Designing a nanobody against a bacterial protein adenylyltransferase

The surface this nanobody covers on its target, a bacterial protein adenylyltransferase, combines a helix of oily and charged side chains with a neighbouring loop and the arginine-bearing helix that follows it. All structures and binding effects described here come from computation, with none measured in a laboratory.

Target sequence: MRYIDQLIADFKKILKDNKKILAEKLAEILDNVNYLHPFREGNGRTQREFLRLLALEKGLTLNLNPPDNESVYERYMKGTIESDVKTLTELIFELINRNEK

Starting nanobody: QVQLVESGGGLVQAGGSLRLSCAASGSSLSSYDMGWYRQAPGKQRDFLAVITRTSNAFYADSVKGRFTISRDNAKNTAYLQMNSLKVEDTAVYYCAALDREDFIFRYWGQGTQVTVSS

Co-folded model of the target and the binder:
Amino acid sequence: MRYIDQLIADFKKILKDNKKILAEKLAEILDNVNYLHPFREGNGRTQREFLRLLALEKGLTLNLNPPDNESVYERYMKGTIESDVKTLTELIFELINRNEK
Amino acid sequence: QVQLVESGGGLVQAGGSLRLSCAASGSSLSSYDMGWYRQAPGKQRDFLAVITRTSNAFYADSVKGRFTISRDNAKNTAYLQMNSLKVEDTAVYYCAALDREDFIFRYWGQGTQVTVSS
């Protein structure tokens, strides 16, 4: 529990231009909120909204469950089931960069 | 809403194989990611496998290489093929359908008993 507070505090310190470091920290936060019994608490919508708001604080758009992209959803599912922070980092990094203009 | 009924459980010798079925009604299975769990007496339910709507499968480490989840949307049925069964695989096996929005298995079958004898 205290570890997640530290992860969030560390995230808030990262400069918005450091997108890879931001993606890594978002992935760590997501992995830590899913630590116990994935699929049991009905909190996936809340977790995704929380990450979306964190990314938005850095001016980034993040959508882990886009309705038209089954591949995004499947990578999110795999990363969650396996606690695979590297897979989640790569996914988040790709998603936040897709919305660059 | 979807209703799920498991079948195919029974008694099998260690080293043997068994195929469980999960028949769905009330809704098309094609709308759901499907999973299998098991529960031994006095233990919590253990996640085994999930298969997405596009048939990508993910497994718990304890069953990788021995169990295969699959689906046949035309028959509105999901399956769990269990090979190289061990006494420790003795449990009630449940199928479940995932609510993708909440990321939770919301609809459950009644379970089917699998007993592995040495």

Residues are numbered sequentially along each chain, without an antibody numbering scheme. All mutations are in the binder, and each design is compared with the reference, the best design so far, which begins as the starting nanobody.

What happens with F58G, R100T and F103L together? The design ranks far worse, and its position on the target becomes uncertain. In the reference, Phe58 lies against the target's Met77, Lys78 and Ile81, Arg100 pairs with its Glu70, and Phe103 nestles among its Phe39, Tyr73, Tyr76, Met77 and Thr80. Giving up two rings and a salt bridge at once probably removes too much support.

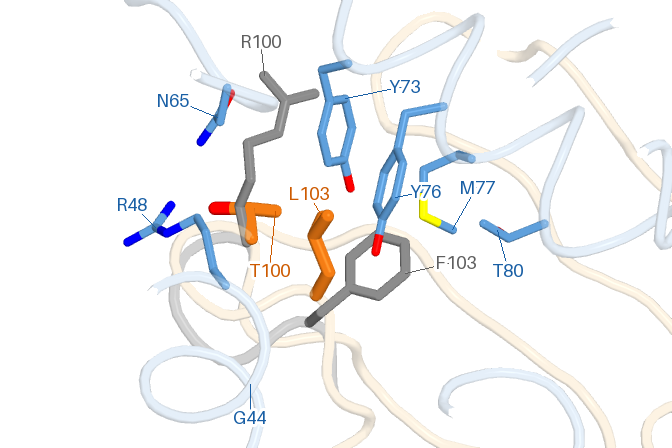
F103L and R100T near the target's Asn65, Tyr73, Tyr76 and Met77, with old side chains gray, new ones orange and target residues blue. In every panel, a dashed line is a polar contact in that particular model; the description keeps to bonds found in a majority of the models.

How do T52P and I104L fare? The modelled interaction gets weaker, with no dependable placement. Thr52 in CDR2 hydrogen-bonds to the target's Glu74, which proline's side chain cannot do. Ile104 in CDR3 rests along the target loop from Phe39 to Gly42, where leucine's different branching may also matter.

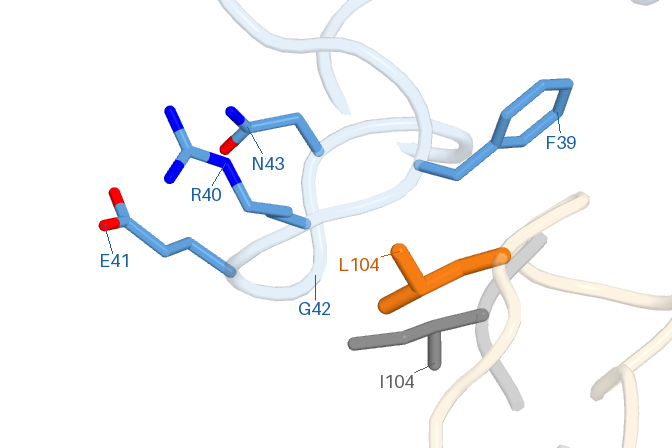
I104L beside the target loop from Phe39 to Asn43.

What about F103Y, I104T and F105R? This design is predicted to bind far more weakly, and its binding mode is unresolved. All three original CDR3 residues touch the target's Phe39. Each replacement is more polar, which may suit that aromatic neighbour poorly.

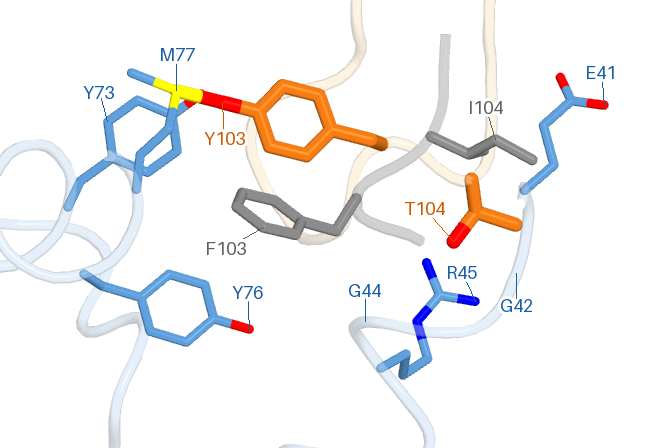
F103Y and I104T near the target's Glu41, Gly42, Tyr73 and Met77.

What follows from D33S, F103M and I104H? The design ranks better and becomes the reference. Ser33 in CDR1 gives up a hydrogen bond to the target's Tyr73 and only grazes Met77, but it removes a negative charge near Glu70, plausibly easing repulsion. Flexible Met103 keeps the ring's contacts with the target's Tyr73, Tyr76, Met77 and Thr80, while His104 lies against Arg40 and Glu41. Both let go of Phe39.

Elsewhere, the binder's Arg100 and Glu101 gain hydrogen bonds to the target's Asn65, Arg100 adds a backbone hydrogen bond with Tyr73, and CDR2 loses some packing. No single mutation can take the credit.

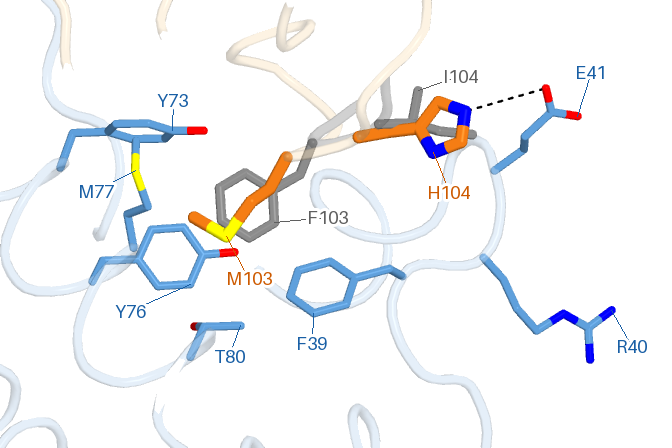
F103M and I104H with the target's Phe39, Arg40, Glu41, Tyr73 and Met77.

What do L29F and N56F bring? The ranking is about the same, so the reference stays. Binder position 29 has no lasting contact before or after. Phe56 trades asparagine's hydrogen bond to the target's Glu74 for packing against Glu74 and Lys78. The binder's Phe58 regains the target's Met77 as Val50 loses Ile81, so gains and losses may cancel.

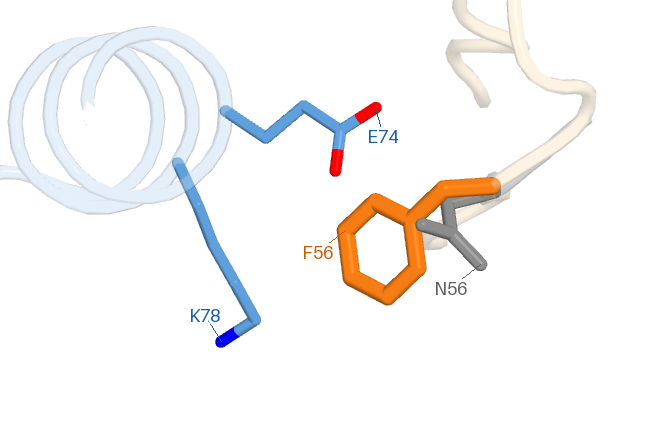
N56F next to the target's Glu74 and Lys78.

How does the binder respond to L98S and E101L? These mutations are expected to reduce affinity sharply, and no clear arrangement emerges. Leu98 only brushes the target, but Glu101 forms salt bridges with the target's Arg45 and Arg48 and hydrogen-bonds to Asn65. Leucine cannot replace those side-chain bonds, making E101L the likelier cause.

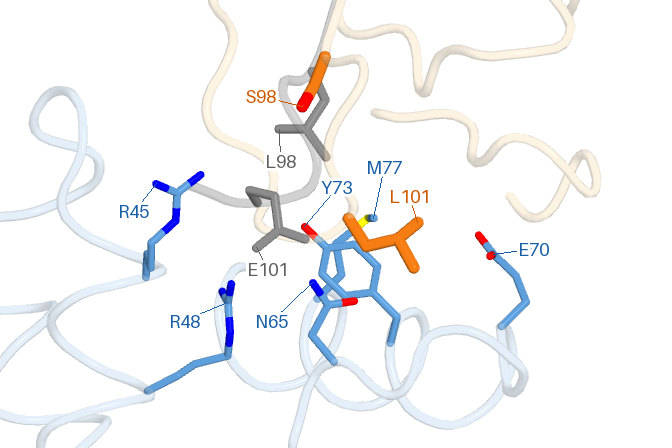
E101L and L98S, overlaid on the reference's pose, near the target's Arg45, Arg48, Asn65 and Tyr73.

What comes of T52V, R100Y and D102Y? The modelled interaction gets much weaker and its geometry is unreliable. Valine lacks the hydroxyl for bonding to the target's Glu74, and tyrosine lacks Arg100's charge for Glu70. Asp102 sits against the target's Gly42 and bonds backbone to backbone with Gly44, a close approach that a large ring might disturb.

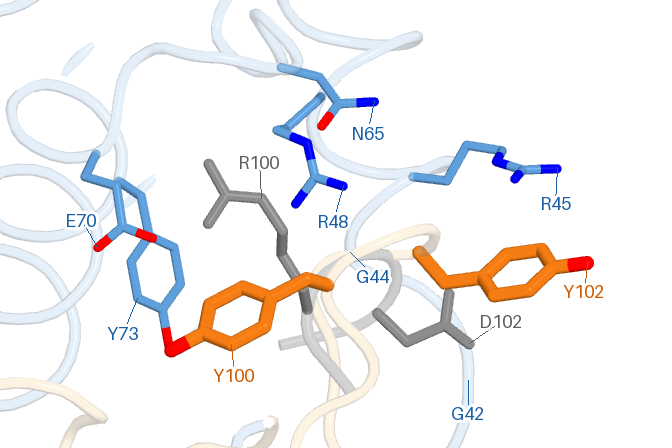
R100Y and D102Y near the target's Gly42, Gly44, Asn65 and Glu70.

Where do T52S and N56F lead? The design is predicted to bind more tightly and becomes the reference, carrying both forward alongside D33S, F103M and I104H. Ser52 keeps the hydrogen bond to the target's Glu74 while releasing Met77, and Phe56 again covers Glu74 and Lys78, whose carbon stems can support a ring. The binder's Thr54 now touches the target's Glu70 and Phe58 reaches Met77 and Glu82, though Val50 loses Ile81. Since N56F brought no gain alongside L29F, the smaller serine may help CDR2 settle, but it is never tested alone.

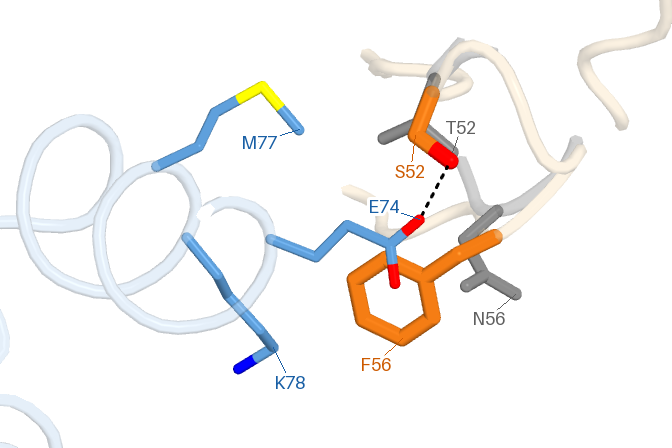
T52S and N56F facing the target's Glu74, Met77 and Lys78.

What is the effect of F56Y with L98T? The design ranks far worse and cannot be placed reliably. In the reference, Phe56 covers the target's Glu74 and Lys78, and Leu98 now rests on Met77. Both replacements add a hydroxyl, and threonine also shortens an oily contact, but the known contacts do not settle which matters.

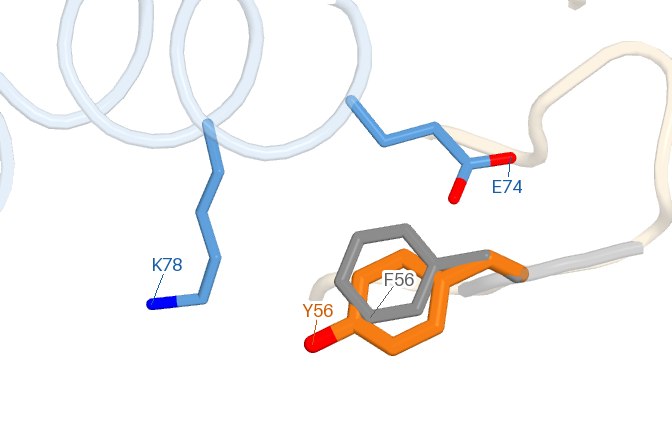
F56Y, overlaid on the reference's pose, beside the target's Glu74 and Lys78.

How about S52D, F58Y and L98F? Predicted affinity falls steeply, leaving the docking in doubt. Aspartate puts a negative charge where serine bonds to the target's Glu74, inviting repulsion. The bulkier residues at binder positions 58 and 98 might also crowd the target's Met77.

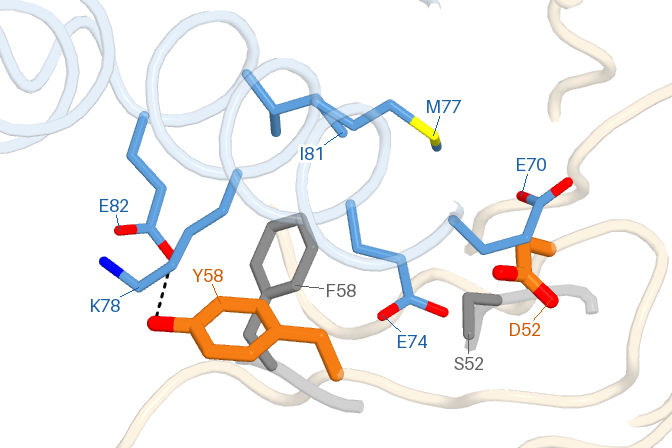
F58Y and S52D along the target's Glu74, Met77, Lys78 and Ile81.

What changes with T54I and F58H? The design is expected to bind much more weakly, with no settled orientation. Isoleucine cannot make Thr54's hydrogen bond to the target's Glu74. Histidine is smaller and more polar than Phe58, and probably a poorer cover for the target's Met77 and Ile81.

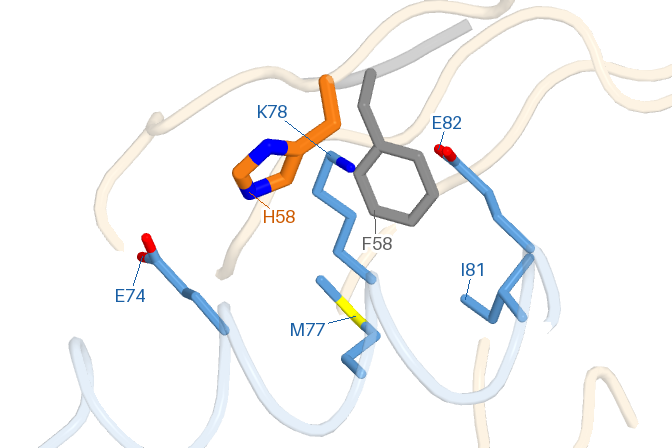
F58H near the target's Met77, Lys78, Ile81 and Glu82.

And S52G combined with R106W? The ranking is far worse and the modelled complex is uncertain. Glycine removes Ser52's hydroxyl, and with it a bond to the target's Glu74. Arg106 in CDR3 only skims the target's Gly42, so the contacts say little about tryptophan's part.

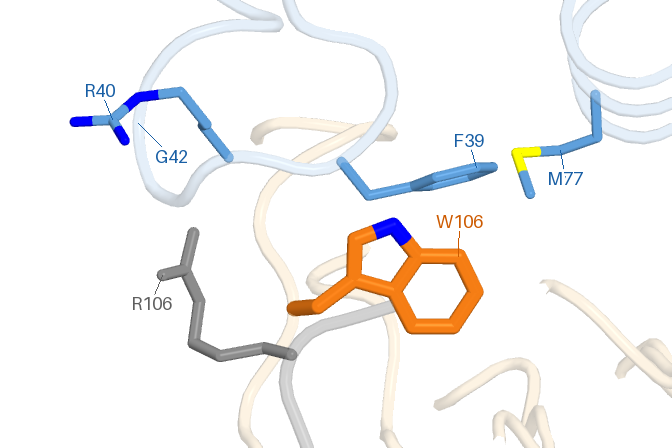
R106W with the target's Phe39, Arg40, Gly42 and Met77.

What results from S52T and H104S? The modelled interaction weakens greatly, and no trustworthy fit appears. Threonine served at position 52 in earlier references, so suspicion falls more on H104S. In this reference, His104 hydrogen-bonds to the backbone of the target's Phe39 and Arg40 and lies along Arg40 to Gly42, a stretch serine is probably too short to span.

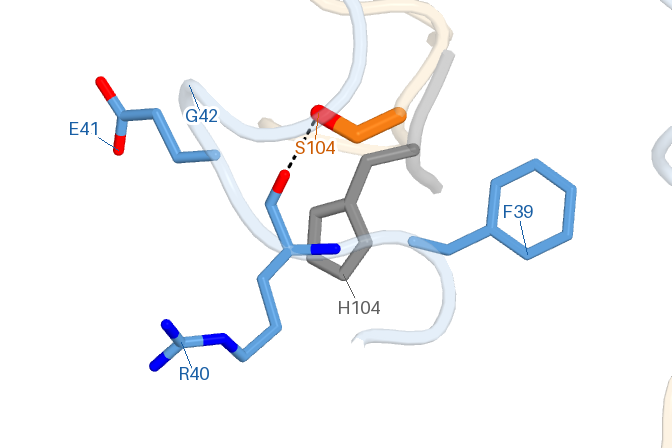
H104S beside the target's Phe39, Arg40, Glu41 and Gly42.

How do R100N and R106Y compare? The design ranks much worse, its placement unclear. Arg100 reaches the target's Asn65 and Glu70 while lying against Tyr73. Short, neutral asparagine is unlikely to do all that, although a contribution from R106Y cannot be excluded.

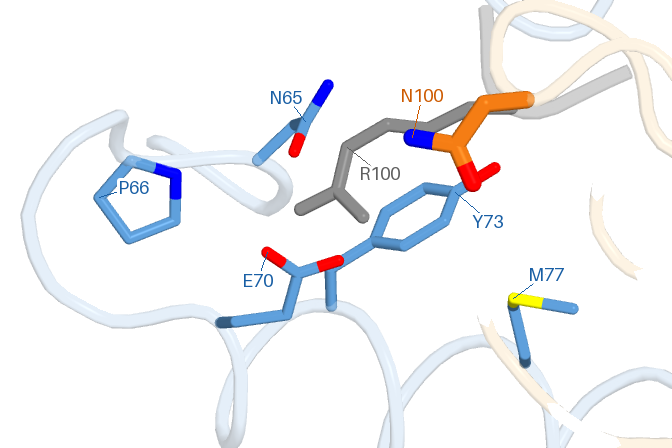
R100N among the target's Asn65, Pro66, Glu70 and Tyr73.

What do H104Y and F105Q do? They are expected to reduce affinity greatly, and the model finds no convincing arrangement. Tyrosine keeps a ring but lacks the nitrogens with which His104 can bond to the target's loop backbone. Glutamine puts a polar group where Phe105 now meets the target's oily Ile81.

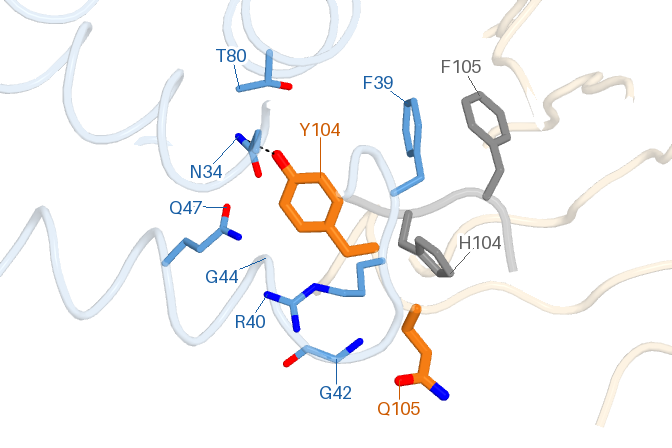
H104Y and F105Q near the target's Phe39, Arg40, Gly42 and Thr80.

What happens with S52A, R53S and R100K? The design is predicted to bind far more weakly. Ala52 loses the hydrogen bond to the target's Glu74, and Ser53 loses the salt bridge to Glu70. Lys100 stays against the target's Tyr73 but engages neither Glu70 nor Asn65, suggesting that positive charge alone is insufficient here. Packing of the binder's Phe58 on Met77 and Glu101 on Arg45 also disappears.

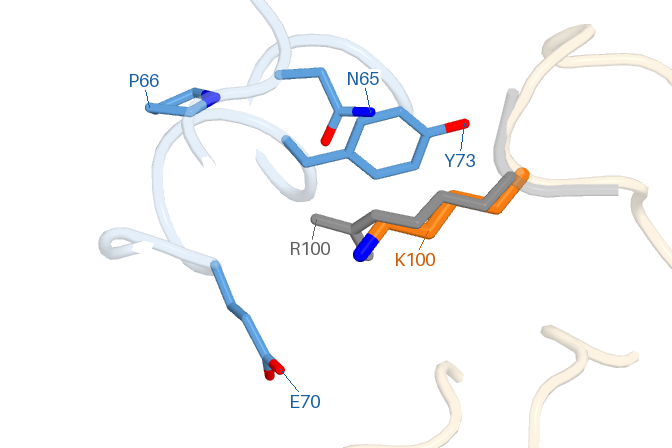
R100K near the target's Asn65, Pro66, Glu70 and Tyr73.

The best design overall carries D33S, T52S, N56F, F103M and I104H. It ranks far better than the start, although its predicted interface is only moderately certain.

Final nanobody: QVQLVESGGGLVQAGGSLRLSCAASGSSLSSYSMGWYRQAPGKQRDFLAVISRTSFAFYADSVKGRFTISRDNAKNTAYLQMNSLKVEDTAVYYCAALDREDMHFRYWGQGTQVTVSS

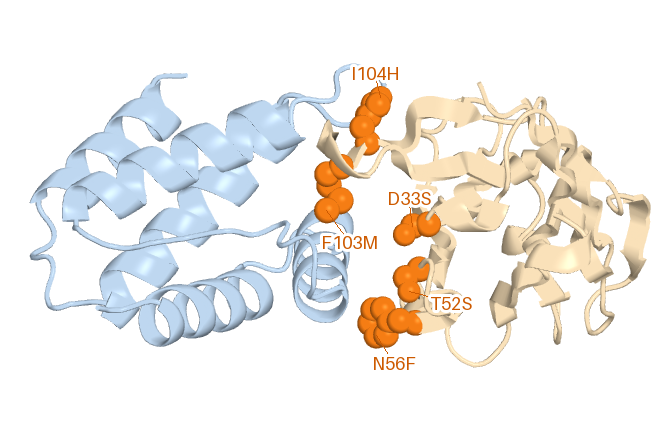
The whole final complex, with the target pale blue, the binder pale orange and side chains that differ from the start as orange spheres.

Because mutations always come in groups, the preferences at individual positions are inferences. The predictions favor arginines at binder positions 53 and 100 for the target's Glu70, with small, neutral serine at 33. They favor hydroxyls at 52 and 54 for the target's Glu74, glutamate at 101 for its Arg45 and Arg48, and Asp102 and His104 along its loop. Over the target helix from Tyr73 to Ile81, they favor nonpolar side chains: phenylalanine at 56, 58 and 105, leucine at 98 and methionine at 103. They argue against placing acids close to the target's Glu70 or Glu74, removing those glutamates' bonding partners, and making the residues over Met77 and Ile81 more polar where they pack closely.